The binder, a nanobody, covers a patch of a Pseudomonadota hydrogenase maturation protease where the edge of a β-strand lies beside a helix. Nonpolar side chains run along the seam, with acids and arginines around it. Every shift in binding described here, like every structure, comes from computation rather than experiment.

Target: MMAADGNTVLLGIGNVLWADEGFGPHVVARLQERGDLPPAVELVDGGTQGLYLLPLVQDAARMIVFDAVDFGRPPGEMVVLRDGAIPAFFGQRPLSLHQTGFTDVLAAAELTGRCPRAITLIGVQYANIETWGGGLSAAVAAAIDPAIEMSRRELQSWKEMPHA

Starting nanobody: EVQLVESGGGLVQPGRSLTLSCAASGFTFSRTIMGWYRQAPGKQRELVAAIEGSDTDYADSVKGRFTISRDNAKNSIYLQMNSLRPEDTALYYCALTREERGPNIIIVTTYWGQGTQVTVSS

Predicted complex (target, then binder):
Amino acid sequence: MMAADGNTVLLGIGNVLWADEGFGPHVVARLQERGDLPPAVELVDGGTQGLYLLPLVQDAARMIVFDAVDFGRPPGEMVVLRDGAIPAFFGQRPLSLHQTGFTDVLAAAELTGRCPRAITLIGVQYANIETWGGGLSAAVAAAIDPAIEMSRRELQSWKEMPHA
Amino acid sequence: EVQLVESGGGLVQPGRSLTLSCAASGFTFSRTIMGWYRQAPGKQRELVAAIEGSDTDYADSVKGRFTISRDNAKNSIYLQMNSLRPEDTALYYCALTREERGPNIIIVTTYWGQGTQVTVSS
């Protein structure tokens, strides 16, 4: 039986230098500081690296992605998207450069037949992505721990349903 | 409108106990997570304890000393804090995370209380 015990990756994407674009990397940094993830979980700060993330995606059995997104809600609200809902969401939205690169990575992984069995995006509605060097807005910073809690629930659900 | 009201904070000596309460109103249950977070001066807000149904999660720093519980009849959660230490001094917030499920999307909103101060000092 492949899979229940395969590599699980928590990936933060975005840019710490541009306000709320730093959400994903900040979530990863907070998880590193906590140090309470299961041993089989790999944390990755993916930055804005785009296609250089392809091997990571191809080798992961399961993946959770943290990102700042625009889905038209008040800042700090979150969206959870699973599997095919991720490309459908991004296909109908303006994308930042790192988001465009990541959707290309997912498409490439799909074409090679090497992609995670389950992938979940946890996105936060940003308030500000235009201020250089400013850090996260208060609303987005307040979403870090709730996003981590959502990821904990997702990890738990995968343990209870290992073939999903 | 979701409202969260915390109570039970105060000044206590090290080694003593406190019970925090959070009453929630104005929401329609589906899947919710409730919990306690704390923020000490100059530090970021951190999870203390969370509860969803019968499942609980605790920060390592409080395991064995703090217990979260839920009373569904009163729409309330509680934090029993035993063996308090000066390091537990913080503003304690109640939080509720609500999901709105659509066909292709889940929207997640976290609501926060105003906080109740706990000060552990001799």

Numbering runs sequentially along each chain, not by an antibody scheme. At the start, the binder's CDR3 pairs with the strand through backbone hydrogen bonds, while CDR1, CDR2 and part of the framework face the helix.

## Mutant 1

The Arg31→Leu, Asn104→Ile, Thr109→Ile variant is predicted to bind far better and becomes the working design. In CDR1, Leu31 removes a positive charge near the target's Arg153. In CDR3, Ile104 finds no lasting partner, and Ile109 rests against target Glu77 as threonine did. Less repulsion could help, but the three effects cannot be separated here.

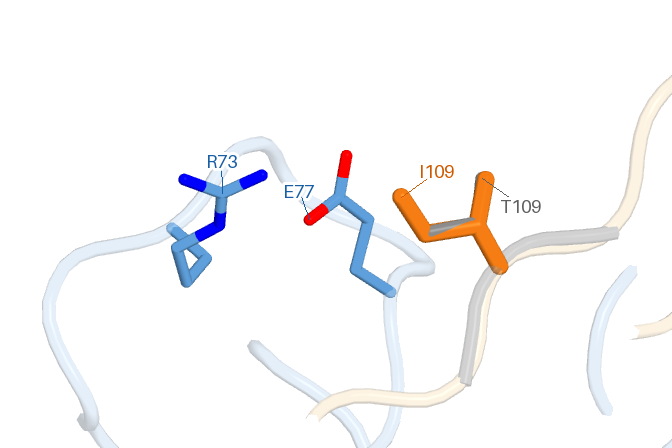
Thr109→Ile near Arg73 and Glu77, with the old side chain gray, the new one orange and target residues blue. In every panel, a dashed line is a polar contact in that particular model; the text counts only contacts that most of the models share.

## Mutant 2

With Thr97→Leu and Glu99→Asp, the modelled interaction is reinforced, and both CDR3 mutations are kept. Leu97 settles onto the target's Pro146 and Met150, which threonine only grazed, while Asp99 preserves the salt bridge to target Arg153. Better nonpolar packing is plausible, though the shorter acid may also contribute.

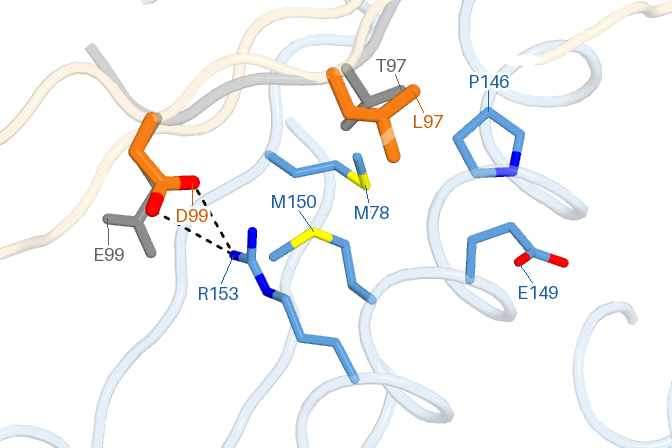
Thr97→Leu and Glu99→Asp beside target Pro146, Met150 and Arg153.

## Mutant 3

The sequence containing Asp99→Asn is predicted to bind much more loosely, so Asp99 stays. The amide loses the salt bridge and only brushes target Met150 and Arg153. Since the shape hardly changes, the charge is probably what matters.

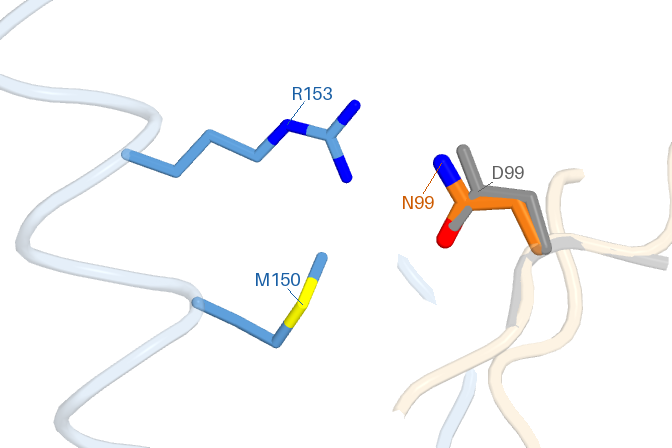
Asp99→Asn with target Met150 and Arg153.

## Mutant 4

Thr56→Gln with Val108→Met is likely a major setback, and both are dropped. CDR2 position 56 loses its backbone hydrogen bond to target Arg152. Met108 keeps valine's contacts with target Met78 and Met150, but the binder's Asp99 loses its salt bridge, perhaps because the longer side chain nudges CDR3.

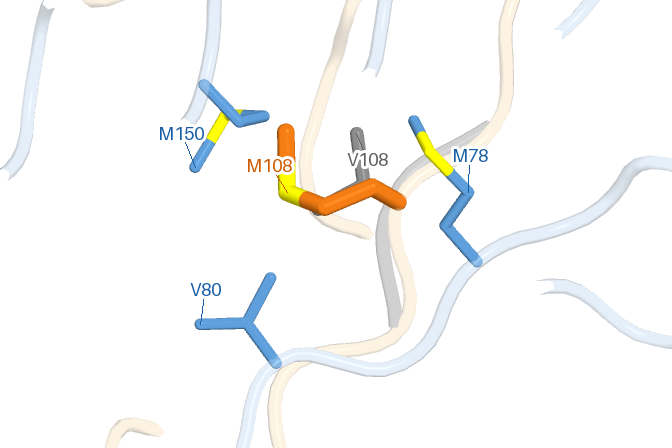
Val108→Met among target Met78, Val80 and Met150.

## Mutant 5

Here's my read on Leu97→Asp, Asp99→Glu and Ile104→Asn: probably a large loss in affinity, so none is kept. Position 97 leaves target Pro146 and Met150, position 99 loses target Arg153, and 104 remains unengaged. Glu99 formed the bridge in the starting design, so I suspect the charge introduced at the nonpolar patch.

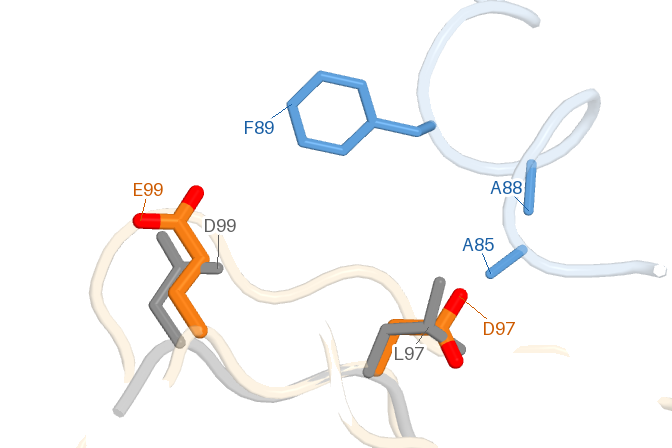
Leu97→Asp and Asp99→Glu with target Ala85, Ala88 and Phe89, the old binder superposed on the new pose.

## Mutant 6

The Ala50→Val, Glu52→Lys variant is predicted to bind far worse and is discarded. These CDR2 positions previously touched target Glu149 and bridged to Arg153, respectively. The mutant cannot be placed reliably, so repulsion between the new lysine and that arginine is only a guess.

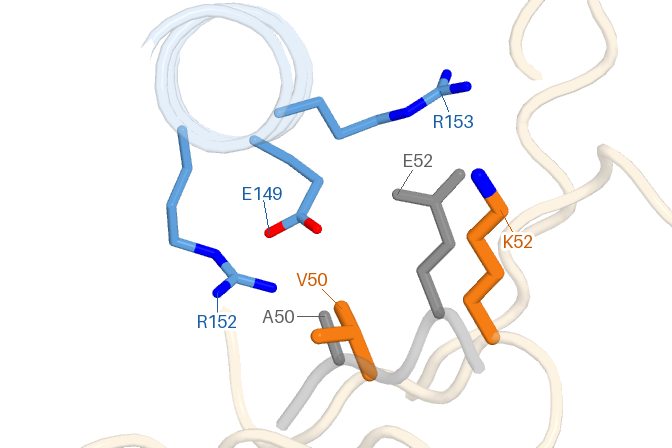
Glu52→Lys and Ala50→Val near target Glu149, Arg152 and Arg153.

## Mutant 7

Due to Ile109→Thr, the computed interaction is reinforced, and this reversion enters the working design. Threonine still lies against target Glu77 and adds a hydrogen bond that isoleucine cannot make, which probably suits an acidic neighbor. Nearby, the binder's Glu100 gains a salt bridge to target Arg73, although Ile107 leaves target Phe71.

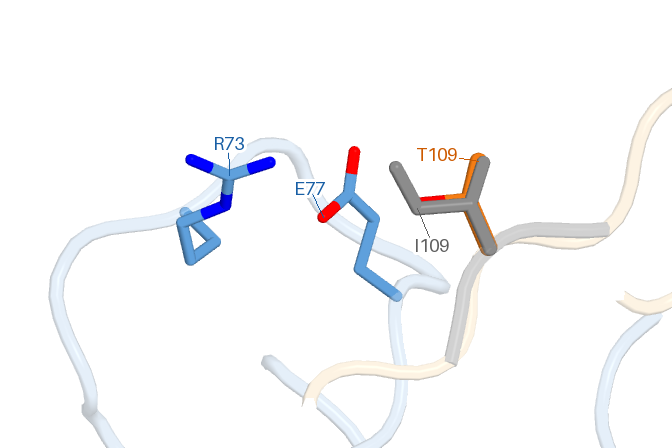
Ile109→Thr beside target Arg73 and Glu77.

## Mutant 8

The sequence containing Asp99→Pro and Glu100→Ala is expected to bind far more loosely and is set aside. No dependable binding geometry emerges. The acids that paired with target Arg153 and Arg73 are both gone, and proline may also distort CDR3.

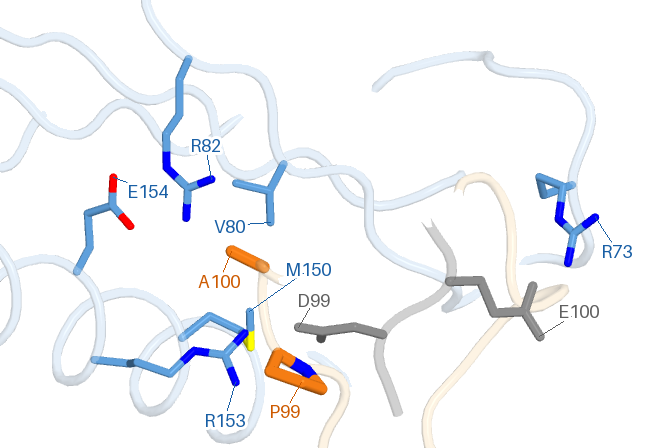
Asp99→Pro and Glu100→Ala superposed on the earlier pose, near target Arg73 and Arg153.

## Mutant 9

Combining Asp57→Ile, Leu97→Gln and Ile106→Val is likely a serious setback, and the working design stands. In CDR2, Asp57 bridged to target Arg34 and Arg152, whereas isoleucine merely leans on Arg152. Gln97 retains its packing and adds a hydrogen bond to the target's Pro146 backbone, and Val106 keeps the strand pairing. The lost bridges are my main suspect.

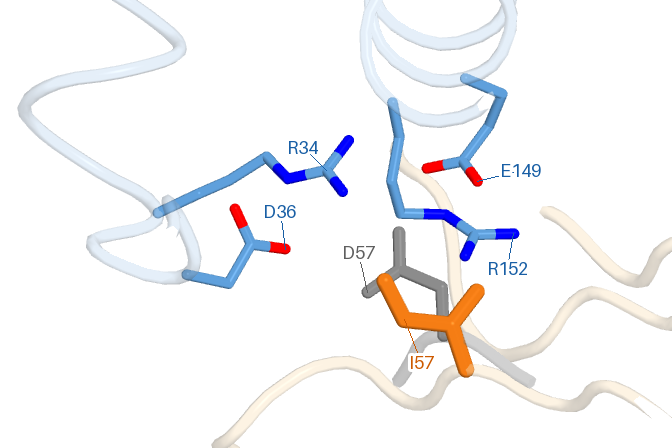
Asp57→Ile among target Arg34, Asp36, Glu149 and Arg152.

## Mutant 10

My read on Leu31→Arg is probably no real difference in affinity, so Leu31 remains. Leucine has no persistent contact, and arginine only skims target Arg153. With Ile109 also dispensable, Ile104, now resting on target Ala85, looks the likeliest source of the first mutant's gain, though the evidence is indirect.

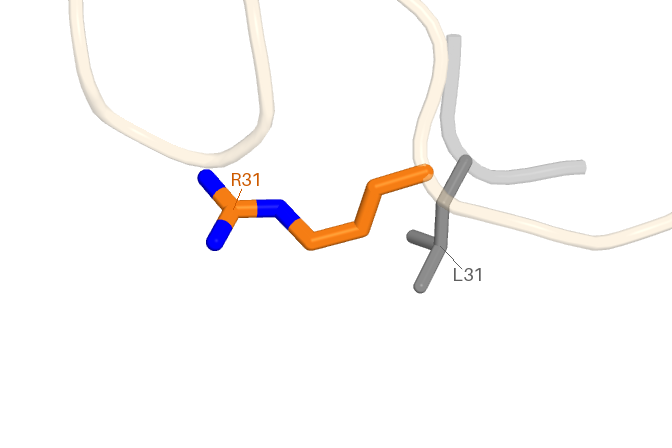
Leu31→Arg, with no target residue close enough to draw.

## Mutant 11

The Leu97→Ser, Ile104→Asn, Thr109→Glu variant is predicted to bind far worse and is dropped. Ser97 scarcely reaches target Pro146. Asn104 trades packing against target Ala85 for a backbone hydrogen bond with Arg82, and Glu109 bridges to target Arg73 but sits near the like-charged Glu77. The new polar contacts apparently cannot repay those costs.

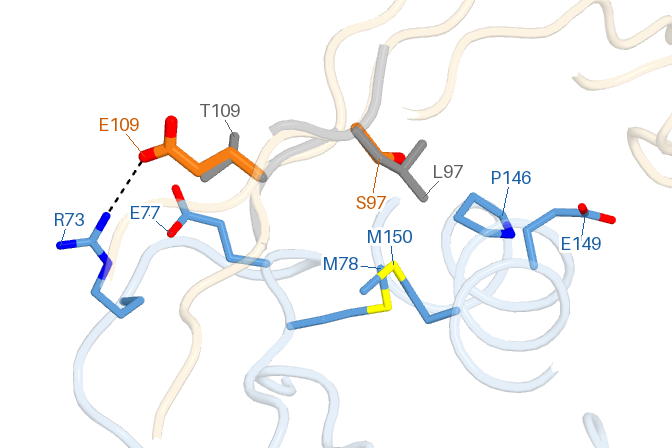
Thr109→Glu and Leu97→Ser with target Arg73, Glu77, Pro146 and Met150.

## Mutant 12

With Thr56→Trp, Asp57→Trp and Ile107→Ala, the modelled interaction is badly undermined, and none is retained. The mutant has no trustworthy placement. Two bulky rings may crowd CDR2, which also loses the acid facing target Arg34 and Arg152, while alanine shortens the side chain that lay against target Arg73.

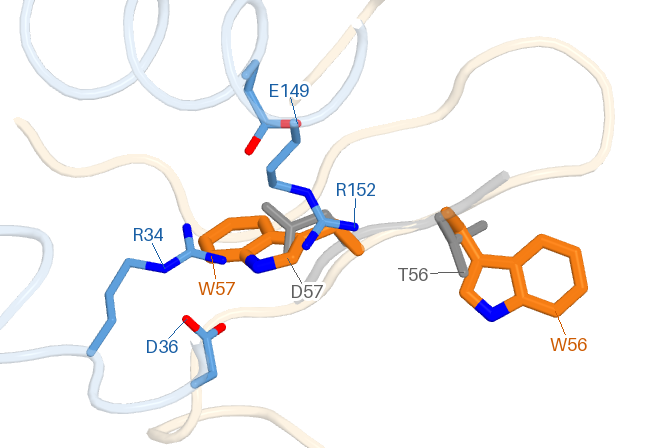
Asp57→Trp and Thr56→Trp superposed on the earlier pose, near target Arg34 and Arg152.

## Mutant 13

The sequence containing Leu31→Arg, Asp57→Tyr and Ile105→Glu is predicted to bind much more loosely and is discarded. Its position on the target is uncertain. Arg31 alone was neutral, so suspicion falls on losing Asp57's charge, or on putting an acid where Ile105 covered the target's nonpolar Val79 and Leu81.

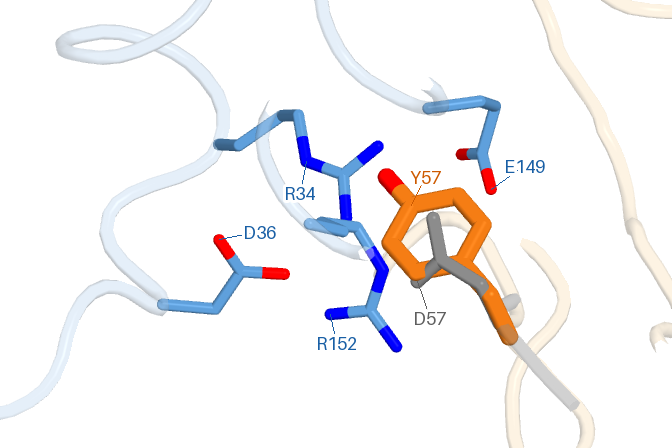
Asp57→Tyr superposed on the earlier pose, beside target Arg34 and Arg152.

## Mutant 14

Leu31→Arg with Arg98→Leu is likely a wash, and the working design is unchanged. Arg31 again just grazes target Arg153. Neither side chain at CDR3 position 98 engages the target steadily, which may explain the tolerance.

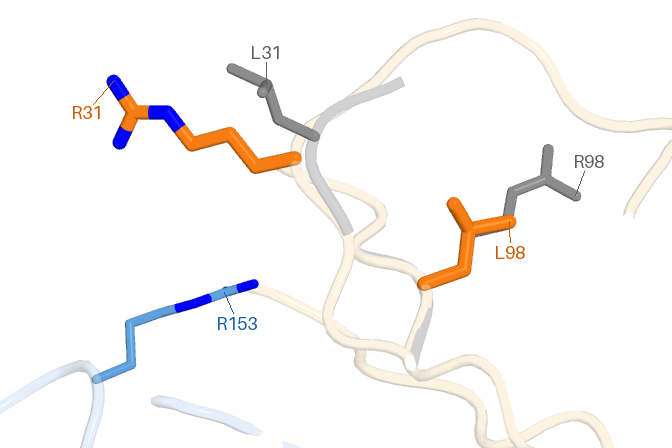
Leu31→Arg and Arg98→Leu with target Arg153.

## Mutant 15

I read Asp57→Asn, Leu97→Ser and Arg98→Asn as a large predicted loss in affinity, and none is carried forward. Asn57 hydrogen-bonds to target Glu149 and Arg152 but forfeits the salt bridges. Ser97 largely vacates the nonpolar patch, and position 98 stays out of contact. Either of the first two mutations could be responsible.

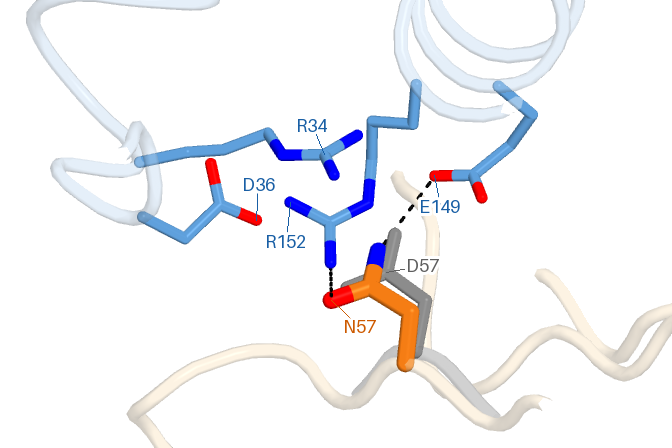
Asp57→Asn with target Arg34, Glu149 and Arg152.

## Mutant 16

The Asp99→Ile variant is computed to bind far worse, so aspartate stays. Isoleucine reaches target Met150 but gives up the bridge to Arg153, and some of the binder's other contacts along the helix slip. Nonpolar packing seems a poor substitute for charge here.

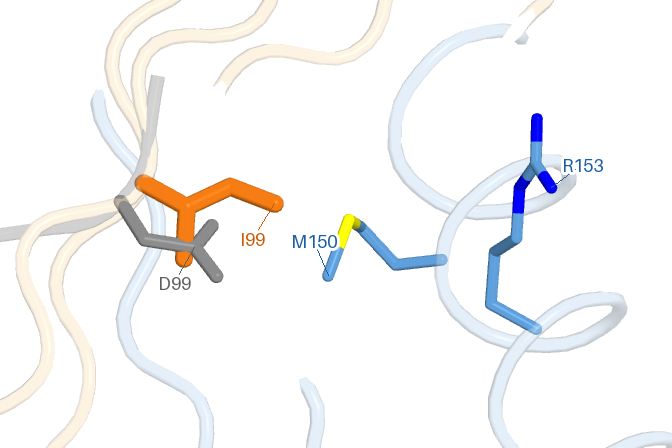
Asp99→Ile beside target Met150 and Arg153.

## Mutant 17

With Ile33→Pro, Asp57→Glu and Ile106→Thr, the predicted interaction is severely undermined, and all are dropped. Glu57 keeps the salt bridges and Thr106 the backbone bond to target Val80, but binder positions 33, 50 and 57 no longer press against target Glu149. Proline may reshape CDR1, though the contacts do not single out a cause.

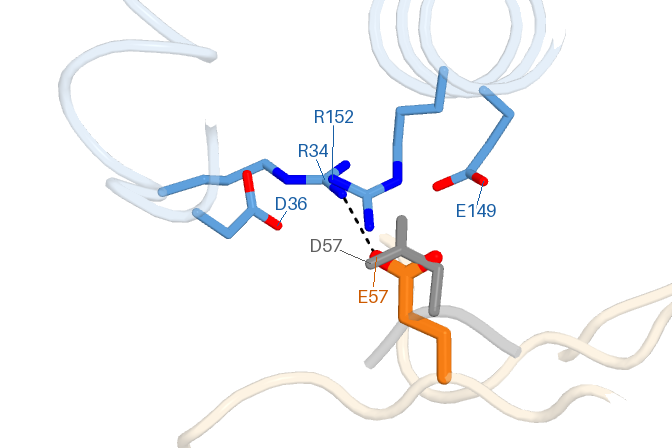
Asp57→Glu among target Arg34, Glu149 and Arg152.

## Mutant 18

The sequence containing Asp57→Thr is predicted to bind far more loosely and is not kept. Threonine still touches target Arg152, but loses the bridges to it and Arg34, along with the packing against Glu149. This lone mutation suggests that aspartate's attraction to the arginines outweighs repulsion from the target's nearby Asp36 and Glu149.

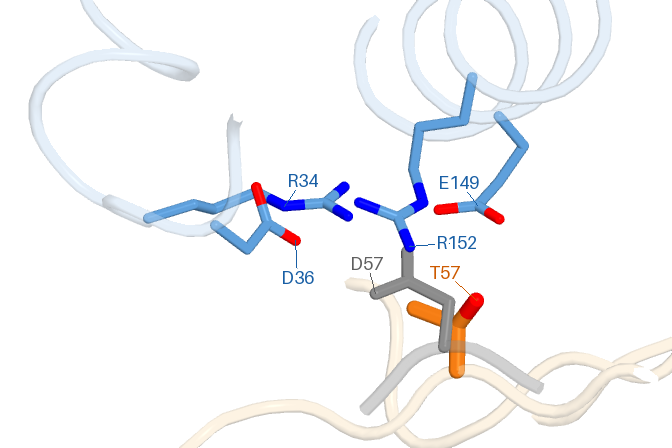
Asp57→Thr among target Arg34, Asp36, Glu149 and Arg152.

## What this surface asks for

The best design overall is mutant 7, predicted to bind far better than the start, with a confidently modelled interface. It carries Arg31→Leu, Thr97→Leu, Glu99→Asp and Asn104→Ile.

Final nanobody: EVQLVESGGGLVQPGRSLTLSCAASGFTFSLTIMGWYRQAPGKQRELVAAIEGSDTDYADSVKGRFTISRDNAKNSIYLQMNSLRPEDTALYYCALLRDERGPIIIIVTTYWGQGTQVTVSS

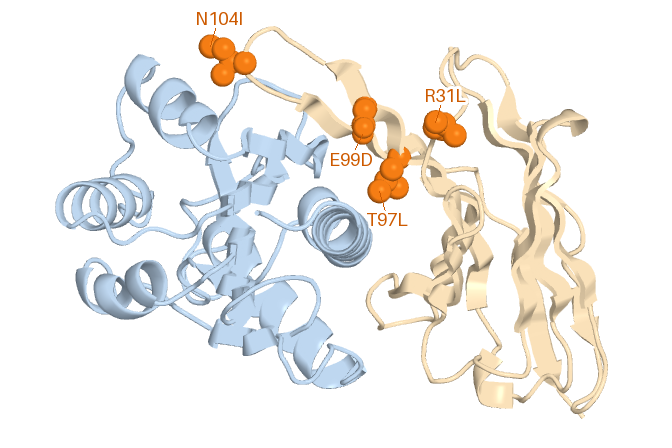
The final complex, with the target pale blue, the binder pale orange and side chains that differ from the start as orange spheres.

The predictions favor acids facing the target's arginines, most clearly the binder's Asp99 against Arg153 and its Asp57 against Arg34 and Arg152. Single neutral replacements at either position are very costly. The binder's Glu52 and Glu100 also form salt bridges, though neither is tested alone.

Between these charges, the models favor nonpolar CDR3 side chains: Leu97 on target Pro146 and Met150, Ile105 on target Val79 and Leu81, and probably Ile104 on target Ala85, all judged from combined mutations. The binder's Ile106 and Val108 pair their backbones with the target strand, and at 109 threonine is preferred to isoleucine beside target Glu77. Binder positions 31 and 98 appear tolerant.

The predictions argue against neutralizing or reversing the acids or making position 97 small or polar. More tentatively, they also disfavor bulky additions to CDR2 and prolines at contact positions.